A single tyrosine dominates this site: it touches more of the starting binder than any other target residue does. Around it, the surface is part greasy, with valine, alanine and two tryptophans, and part charged, with a run of glutamates and one lysine. The target is the VRR-NUC domain-containing protein, and the binder is a small helical minibinder. Every structure here is a computed model, and whether each change helps or hurts binding is likewise a prediction that no experiment has checked.

Target sequence: MKIKSYKCPQCGREYNYANASGLKLCRACGCELDSLTVYSTDDGSTASDQTAETKRENREAEEQEALFVWAEYQSAAHPELNFLYHIPNEGKRSVAYGAALRRQGMKKGVPDLCLPVARGKYHGLYIEMKAGRNKPTVDQQWWLEALERQGFRAVWCSGWERAKEEISEYLKL

Starting binder, the first parent sequence: QSANLTPEERLIARLGKLARENPKKSAKEIVKLMKSAKFQAKVFKEARFSPEEAEEGIRLIMEEKRQ

Predicted complex (target, then binder):
């Protein structure tokens, strides 16, 4: 887990994100905070000081990660779950990299998840993952409706447990 | 049946056992592996979780991440 603090290199005083943001000098010893080093037991973590949009994306990603833990656990009993996959349309990217992906056919609003397993009259299942009170964007709703017209089941789910229920119901068709 | 232990206690015990079985890995490395869905599901299976207990385990780990 990412450590959300900075340590003054001179005196060791710890600052959380809110305390350290914008500070130039350590309040305890007066050294320049430009020399502060982030000390982390999990150096790969991104700070929780992210913008509201990034915080929203992190919550949705956490729900999606939980869903894949469930899918991995259940795959022995339900091998079809091995086909569940993430369509990676989100994430921070440079302008140049984002443009390259769009030239390669990446499309805005495509659902986050696909289960390409036919059941009943459906050719597969698409799920747009949400967290909290978030709802599909206009582009996301358009894709869900378009996919339904093409013979797919296409839903949006708030939270991993709702998505689990949708997948479980789908596999019983 | 692990009726004497909660799912959380069984998860902690299994992670402790994994740390002992992998002495070249730090505790931080073991915790980092739990970010992987495949590894987390493996831990639940080795701890003999039922499907319902695995769902509870997922909720516990999500709550831990949010702290």
């Amino acid at each position: 887990m990412k450590i959300k603090s900075y340590k003054c290199p001179q005196c060791g005083r710890e600052y959380n994100y809110a305390n350290a943001s914008g500070l130039k000098l350590c309040r305890a010893c007066g050294c320049e905070l430009d020399s502060l080093t982030v000390y982390s037991t999990d150096d790969g973590s991104t700070a929780s000081d992210q913008t509201a949009e990034t915080k929203r994306e992190n919550r949705e990603a956490e729900e999606q990660e939980a869903l894949f833990v469930w899918a991995e656990y259940q795959s022995a009993a339900h091998p079809e779950l091995n086909f569940l996959y993430h369509i990676p349309n989100e994430g921070k990217r440079s302008v140049a990299y984002g443009a390259a992906l769009r030239r390669q056919g990446m499309k805005k609003g495509v659902p986050d998840l696909c289960l390409p397993v036919a059941r009943g009259k459906y050719h597969g299942l698409y799920i747009e993952m949400k967290a909290g009170r978030n709802k599909p964007t206009v582009d996301q709703q358009w894709w869900l409706e378009a996919l339904e017209r093409q013979g797919f089941r296409a839903v949006w789910c708030s939270g991993w447990e709702r998505a689990k229920e949708e997948i479980s119901e789908y596999l019983k068709l | 049946q692990s009726a004497n232990l909660t799912p959380e206690e069984r998860l902690i015990a299994r992670l402790g056992k994994l740390a002992r079985e992998n002495p070249k890995k730090s505790a931080k490395e073991i915790v980092k592996l739990m970010k992987s869905a495949k590894f987390q599901a493996k831990v639940f299976k080795e701890a003999r979780f039922s499907p319902e207990e695995a769902e509870e385990g997922i909720r516990l780990i999500m709550e831990e991440k949010r702290q």

In the starting model, helices 3 and 4 of the binder hold the target. The tyrosine is target Tyr73. Each step below is compared with the parent sequence, meaning the best design so far.

Problem: Binder Gln40, on helix 3, packs against target Val69. What happens with Gln40Tyr, which puts a large aromatic ring there?

Solution: The mutation is predicted to be strongly harmful, and the parent sequence stays. The model no longer settles on a trustworthy placement, so there are no new contacts to read. Tyrosine's extra bulk may be hard to fit beside Val69.

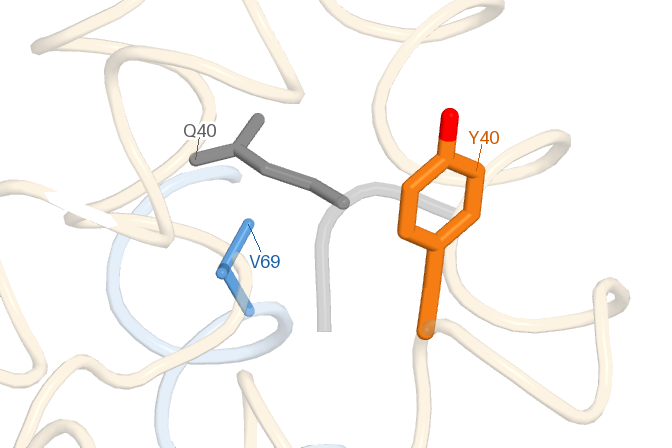
Binder Gln40Tyr beside target Val69, with the old side chain in gray, the new one in orange and target residues in blue. Dashes in these pictures mark polar contacts in a single prediction; the description keeps to bonds found in a majority of the models.

Problem: Binder Ser50, in a loop, only grazes target Tyr73. Glu55, on helix 4, packs on target Trp160 and Lys164 and forms a salt bridge with Lys164. What do Ser50Trp and Glu55Gln do together?

Solution: The pair ranks far lower than the parent sequence, which is kept. Again the binder has no reliable placement. Glutamine has no charge to pair with Lys164, which may contribute, but the two mutations are not separated.

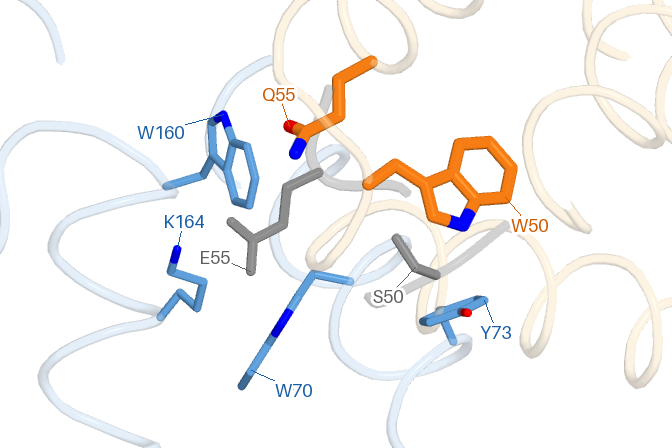
Binder Ser50Trp and Glu55Gln, with target Trp70, Tyr73, Trp160 and Lys164.

Problem: Binder Lys45, on helix 3, packs on target Tyr73. Does Lys45Arg, which keeps the positive charge, change anything?

Solution: This is a better predicted binder, and it becomes the parent sequence. Arg45 still packs on Tyr73, and its side chain now hydrogen-bonds to the backbone of target Glu72, while the whole pose shifts somewhat. Arginine's greater hydrogen-bonding capacity is a likely reason.

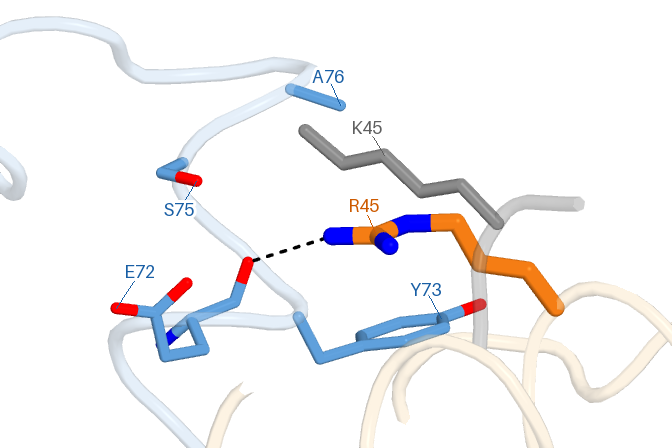
Binder Lys45Arg near target Glu72, Tyr73, Ser75 and Ala76.

Problem: Gln40Tyr returns, now beside Arg45 and joined by Arg48Lys. Binder Gln40 packs on target Val69, while Arg48, in a loop, has no lasting contact with the target. Does the new setting matter?

Solution: The combination is computed to be highly unfavorable, so the parent sequence is unchanged. No dependable pose emerges. The result matches the earlier one for Tyr40, whose size remains a plausible problem, though Arg48Lys is not tested alone.

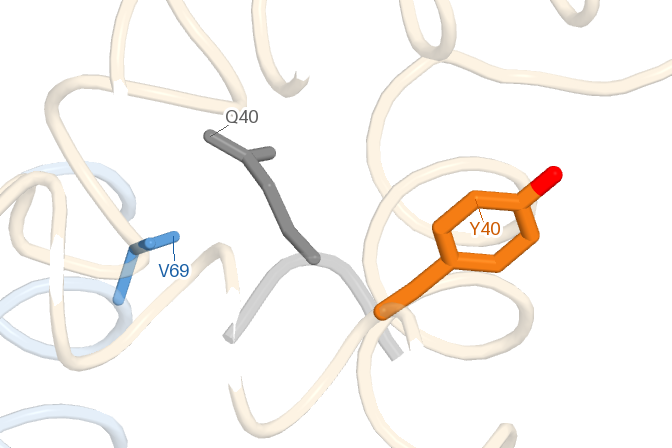
Binder Gln40Tyr beside target Val69.

Problem: Binder Lys35 sits in a loop, away from the target. Can it become proline, as Lys35Pro?

Solution: It is a much poorer predicted binder, and the parent sequence carries on. Pro35 makes no target contact either, yet the pose moves. The contacts do not explain the loss; proline's rigidity may disturb the local backbone.

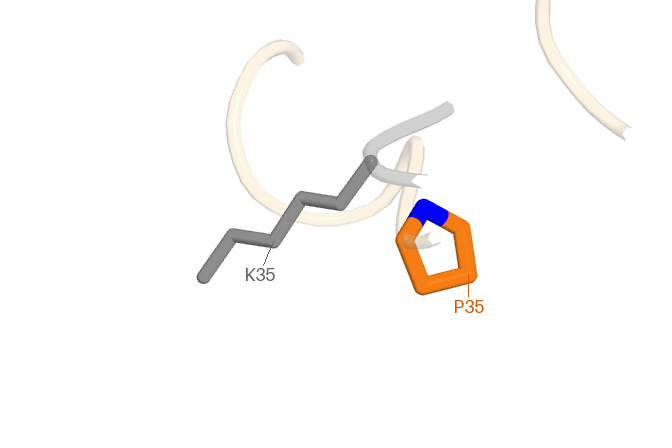
Binder Lys35Pro, with no target residue close enough to draw.

Problem: Three mutations arrive together: Asn4Tyr, Gln40Tyr and Glu55Asp. Binder Asn4 is in a loop off the interface, Gln40 packs on target Val69, and Glu55 both packs on and pairs with target Lys164 while also packing on Trp160. How does the trio fare?

Solution: It is predicted to be harmful, though less drastically than the earlier Tyr40 designs, and it is not carried forward. Tyr4 touches nothing on the target, Tyr40 does pack on Val69, and Asp55 keeps Trp160 and the Lys164 salt bridge in a shifted pose. Since the main contacts survive, they do not explain the drop.

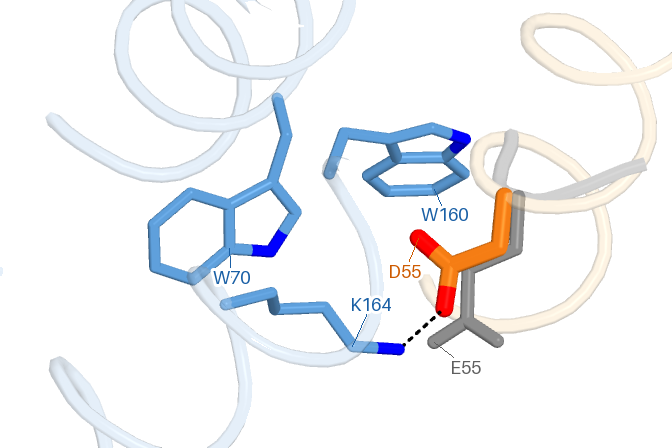
Binder Glu55Asp near target Trp70, Trp160 and Lys164, with the old binder laid onto the new pose.

Problem: Binder Arg48, in a loop, and Glu64, on helix 4, both lack steady target contacts. Can Arg48Lys and Glu64Arg matter?

Solution: Together they rank higher, and the pair joins Arg45 in the parent sequence. Neither new side chain holds a target contact, although the pose shifts. The contacts leave the gain unexplained; extra positive charge near a glutamate-rich surface is one possibility.

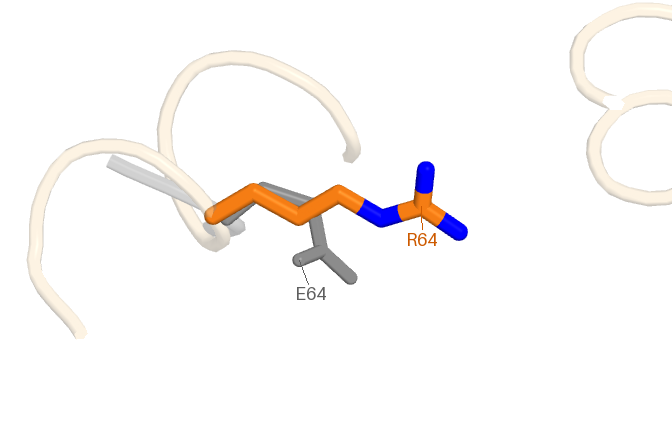
Binder Glu64Arg, with no target residue close enough to draw.

Problem: Binder Arg45 packs on target Tyr73 and hydrogen-bonds to the backbone of Glu72. Would the uncharged, greasy side chain of Arg45Met serve as well?

Solution: The mutation is computed to be unfavorable, and Arg45 stays in the parent sequence. Met45 still packs on Tyr73 but loses the hydrogen bond, which methionine is poorly suited to replace. That loss probably matters.

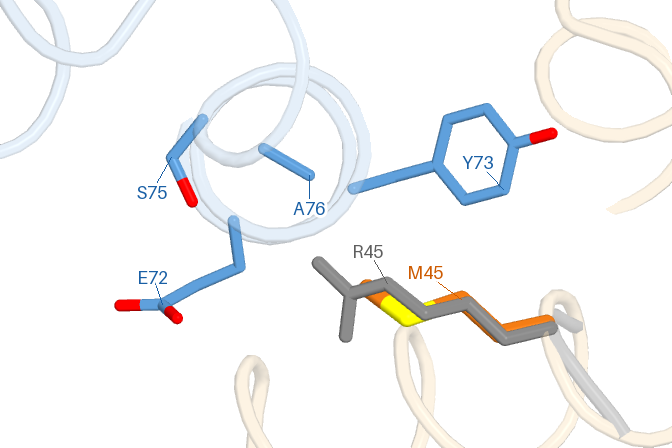
Binder Arg45Met near target Glu72, Tyr73, Ser75 and Ala76.

Problem: Binder Pro51 and Ala54, both on helix 4, pack on target Tyr73. What if they become Pro51Ala and Ala54Ile?

Solution: The double mutant is predicted to be highly deleterious and is dropped. Ala51 only brushes Tyr73 and Gln74, while Ile54 still packs on Tyr73. Elsewhere, binder Glu55 gains packing on target Trp70 and Lys65 gains packing on Glu62, but Lys65 loses its salt bridge with Glu65 and Arg66 loses its own with Glu62. Fewer charge pairs may weaken the modelled grip, whichever mutation is responsible.

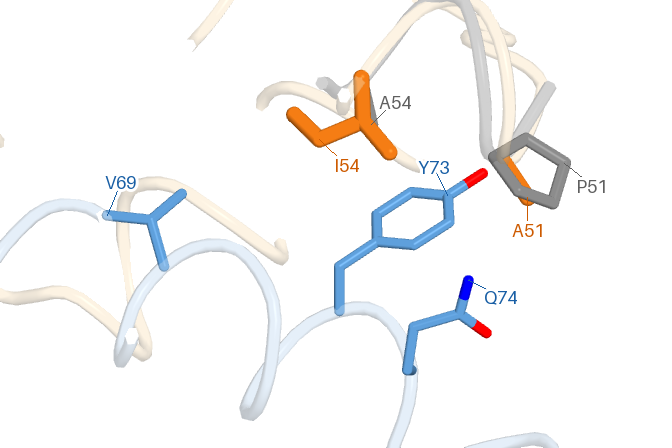
Binder Pro51Ala and Ala54Ile near target Val69, Tyr73 and Gln74.

Problem: Binder Ile58, on helix 4, packs on target Ala66, Val69, Trp70 and Trp160. Can this spot take a charge, as in Ile58Glu?

Solution: The mutant ranks far lower, and the parent sequence keeps Ile58. The model finds no convincing placement. A negative charge is likely a poor match for these mostly nonpolar neighbors.

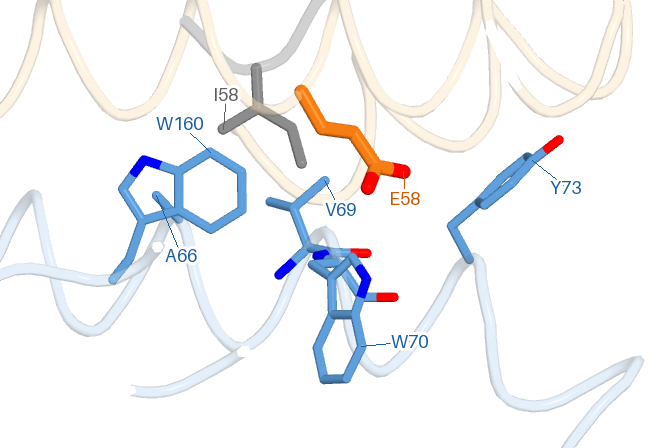
Binder Ile58Glu near target Ala66, Val69, Trp70, Tyr73 and Trp160.

Problem: Binder Pro51 packs on target Tyr73, and Arg66, further along helix 4, forms a salt bridge with target Glu62. What follows from Pro51Val and Arg66Met?

Solution: This is a much poorer predicted binder, so neither mutation is kept. No reliable pose is left to inspect. Methionine cannot pair with Glu62, a plausible part of the loss, but Pro51Val may contribute too.

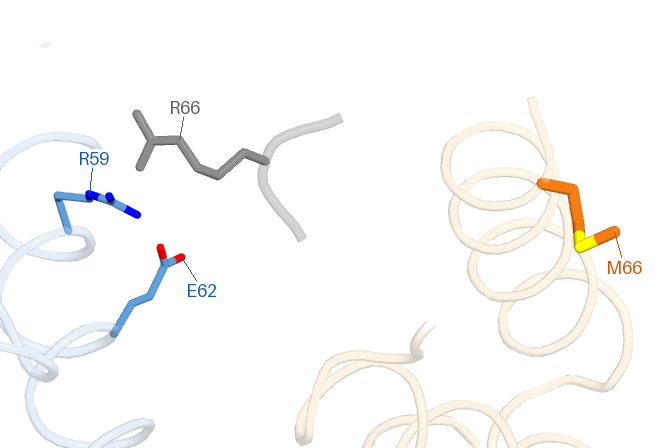
Binder Arg66Met near target Arg59 and Glu62.

Problem: Is positive charge alone enough at binder position 45? Arg45Lys restores the starting residue, putting at stake the hydrogen bond to the backbone of target Glu72 as well as the packing on Tyr73.

Solution: The reversal is predicted to be strongly harmful, and the parent sequence retains Arg45. The placement becomes unreliable. Because lysine keeps the charge, arginine's richer hydrogen bonding seems the more likely advantage.

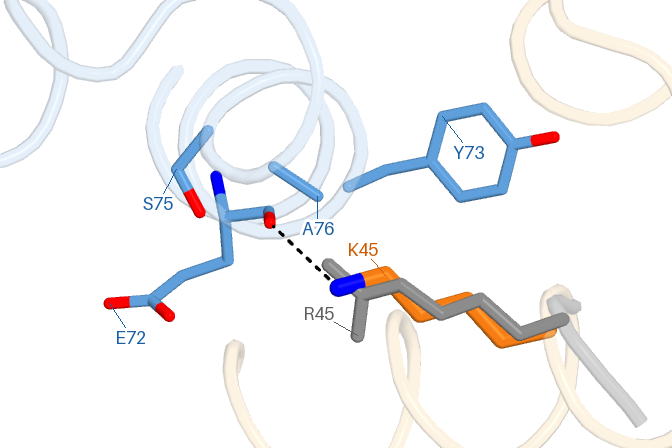
Binder Arg45Lys near target Glu72, Tyr73, Ser75 and Ala76.

Problem: Binder Ala37, on helix 3, packs on target Phe68 and Val69. Does the much larger side chain of Ala37Tyr add anything?

Solution: The mutation is predicted to be neutral, and the parent sequence keeps Ala37. Tyr37 holds both contacts and adds packing on target Glu72. That extra contact apparently brings little net gain.

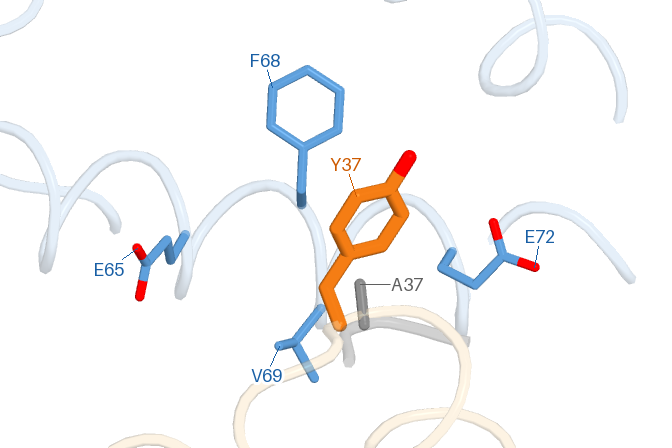
Binder Ala37Tyr near target Glu65, Phe68, Val69 and Glu72.

Problem: Binder Phe49, in a loop, hydrogen-bonds to target Tyr73 through its own backbone, and Ala54 packs on the same tyrosine. What do Phe49Ala and Ala54Trp do?

Solution: The pair is computed to be highly unfavorable and goes no further. No trustworthy pose remains. Tryptophan's bulk may crowd a place held by a small residue, but the effect of Phe49Ala cannot be separated from it.

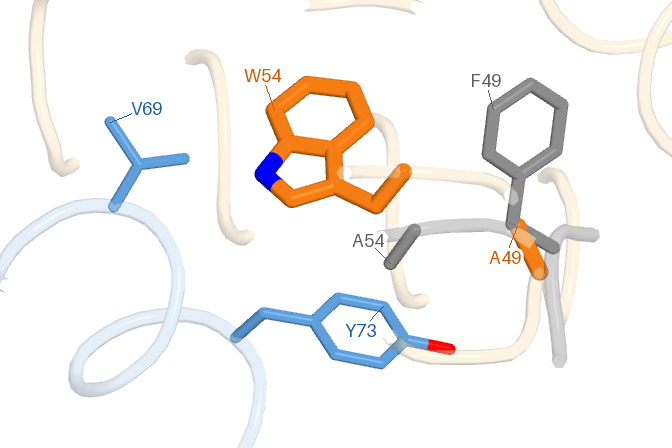
Binder Phe49Ala and Ala54Trp near target Val69 and Tyr73.

Problem: Three helix 3 residues change at once: Ala37Ser, Gln40Pro and Arg45Ala. In the binder, Ala37 packs on target Phe68 and Val69, Gln40 packs on Val69, and Arg45 packs on Tyr73 and hydrogen-bonds to the backbone of Glu72. Can the helix absorb this?

Solution: The triple mutant ranks far lower, leaving the parent sequence as it was. The binder has no dependable placement. Proline tends to disrupt helices and alanine cannot replace arginine's hydrogen bond, so either could be to blame.

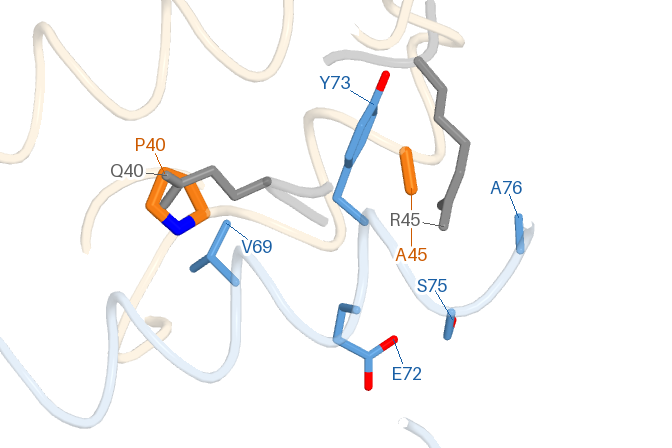
Binder Gln40Pro and Arg45Ala near target Val69, Glu72, Tyr73, Ser75 and Ala76.

Problem: Binder Ser26 lies on helix 2, away from the target. Does Ser26Phe have any effect from there?

Solution: It is predicted to be beneficial, and Phe26 enters the parent sequence. Phe26 itself touches nothing on the target. Elsewhere, binder Lys65 gains packing on target Glu62, Met62 loses Trp160, and Arg59 comes near the like-charged Lys164. These mixed changes do not explain the gain.

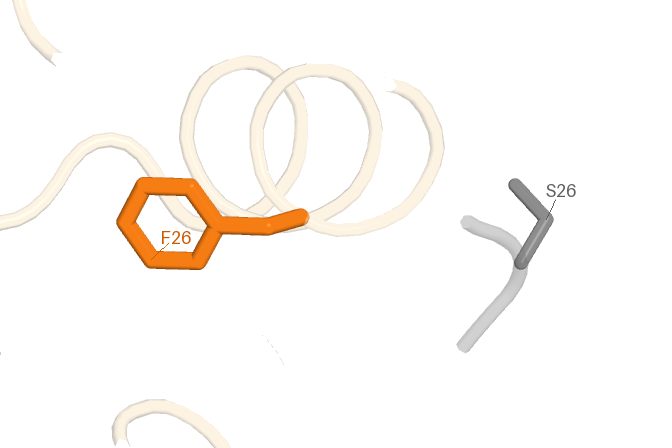
Binder Ser26Phe, with the old binder laid onto the new pose and no target residue close enough to draw.

Problem: Binder Met34, in a loop, has no steady target contact; Gln40 packs on target Val69; Glu55 packs on Trp160 and Lys164 and pairs with Lys164. What do Met34Asn, Gln40Ile and Glu55Asp do together?

Solution: The trio is a better predicted binder, and all three mutations are carried forward. Asn34 stays off the target, Ile40 packs on Val69, and Asp55 keeps Trp160 and the Lys164 salt bridge. A nonpolar isoleucine suits a nonpolar valine, but the credit cannot be assigned to one mutation.

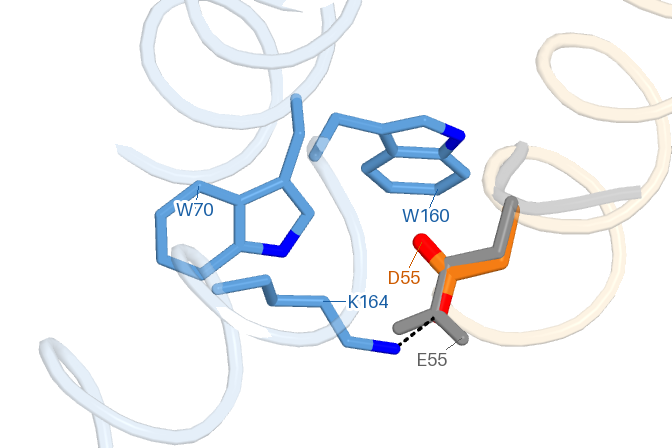
Binder Glu55Asp near target Trp70, Trp160 and Lys164.

The last parent sequence is the best design overall. It carries Ser26Phe, Met34Asn, Gln40Ile, Lys45Arg, Arg48Lys, Glu55Asp and Glu64Arg, and it is predicted to bind far better than the start.

Final binder: QSANLTPEERLIARLGKLARENPKKFAKEIVKLNKSAKFIAKVFREAKFSPEEADEGIRLIMERKRQ

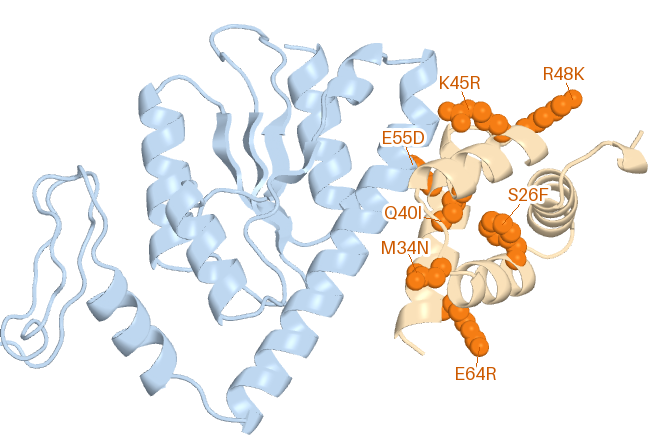
The whole final complex, with the target in pale blue, the binder in pale orange and the side chains that differ from the start as orange spheres.

What does this target want from a binder? The predictions favor arginine at position 45, where it packs on target Tyr73 and hydrogen-bonds to the backbone of Glu72; lysine, methionine and, in a group, alanine all do worse. They favor a nonpolar residue at position 58, against target Ala66, Val69, Trp70 and Trp160, and speak against glutamate there. At position 40, beside Val69, isoleucine appears in a favorable group, while tyrosine does poorly each time and proline fails in company. Position 37 tolerates alanine or tyrosine about equally.

Around the rim, the models pair opposite charges: an acid at position 55 with target Lys164, and basic residues at 59, 65 and 66 with the target's glutamates. Losing the charge at 55 or 66 goes with large predicted losses, but only alongside other mutations. Aspartate at 55 appears in both a better and a poorer group, so its own value is open. Pro51 and Ala54, which start out against Tyr73, are also best left alone for now, since every combination that changes them does much worse. Finally, residues off the interface deserve care: proline at 35 is predicted to be costly, while phenylalanine at 26 helps for reasons the contacts do not show.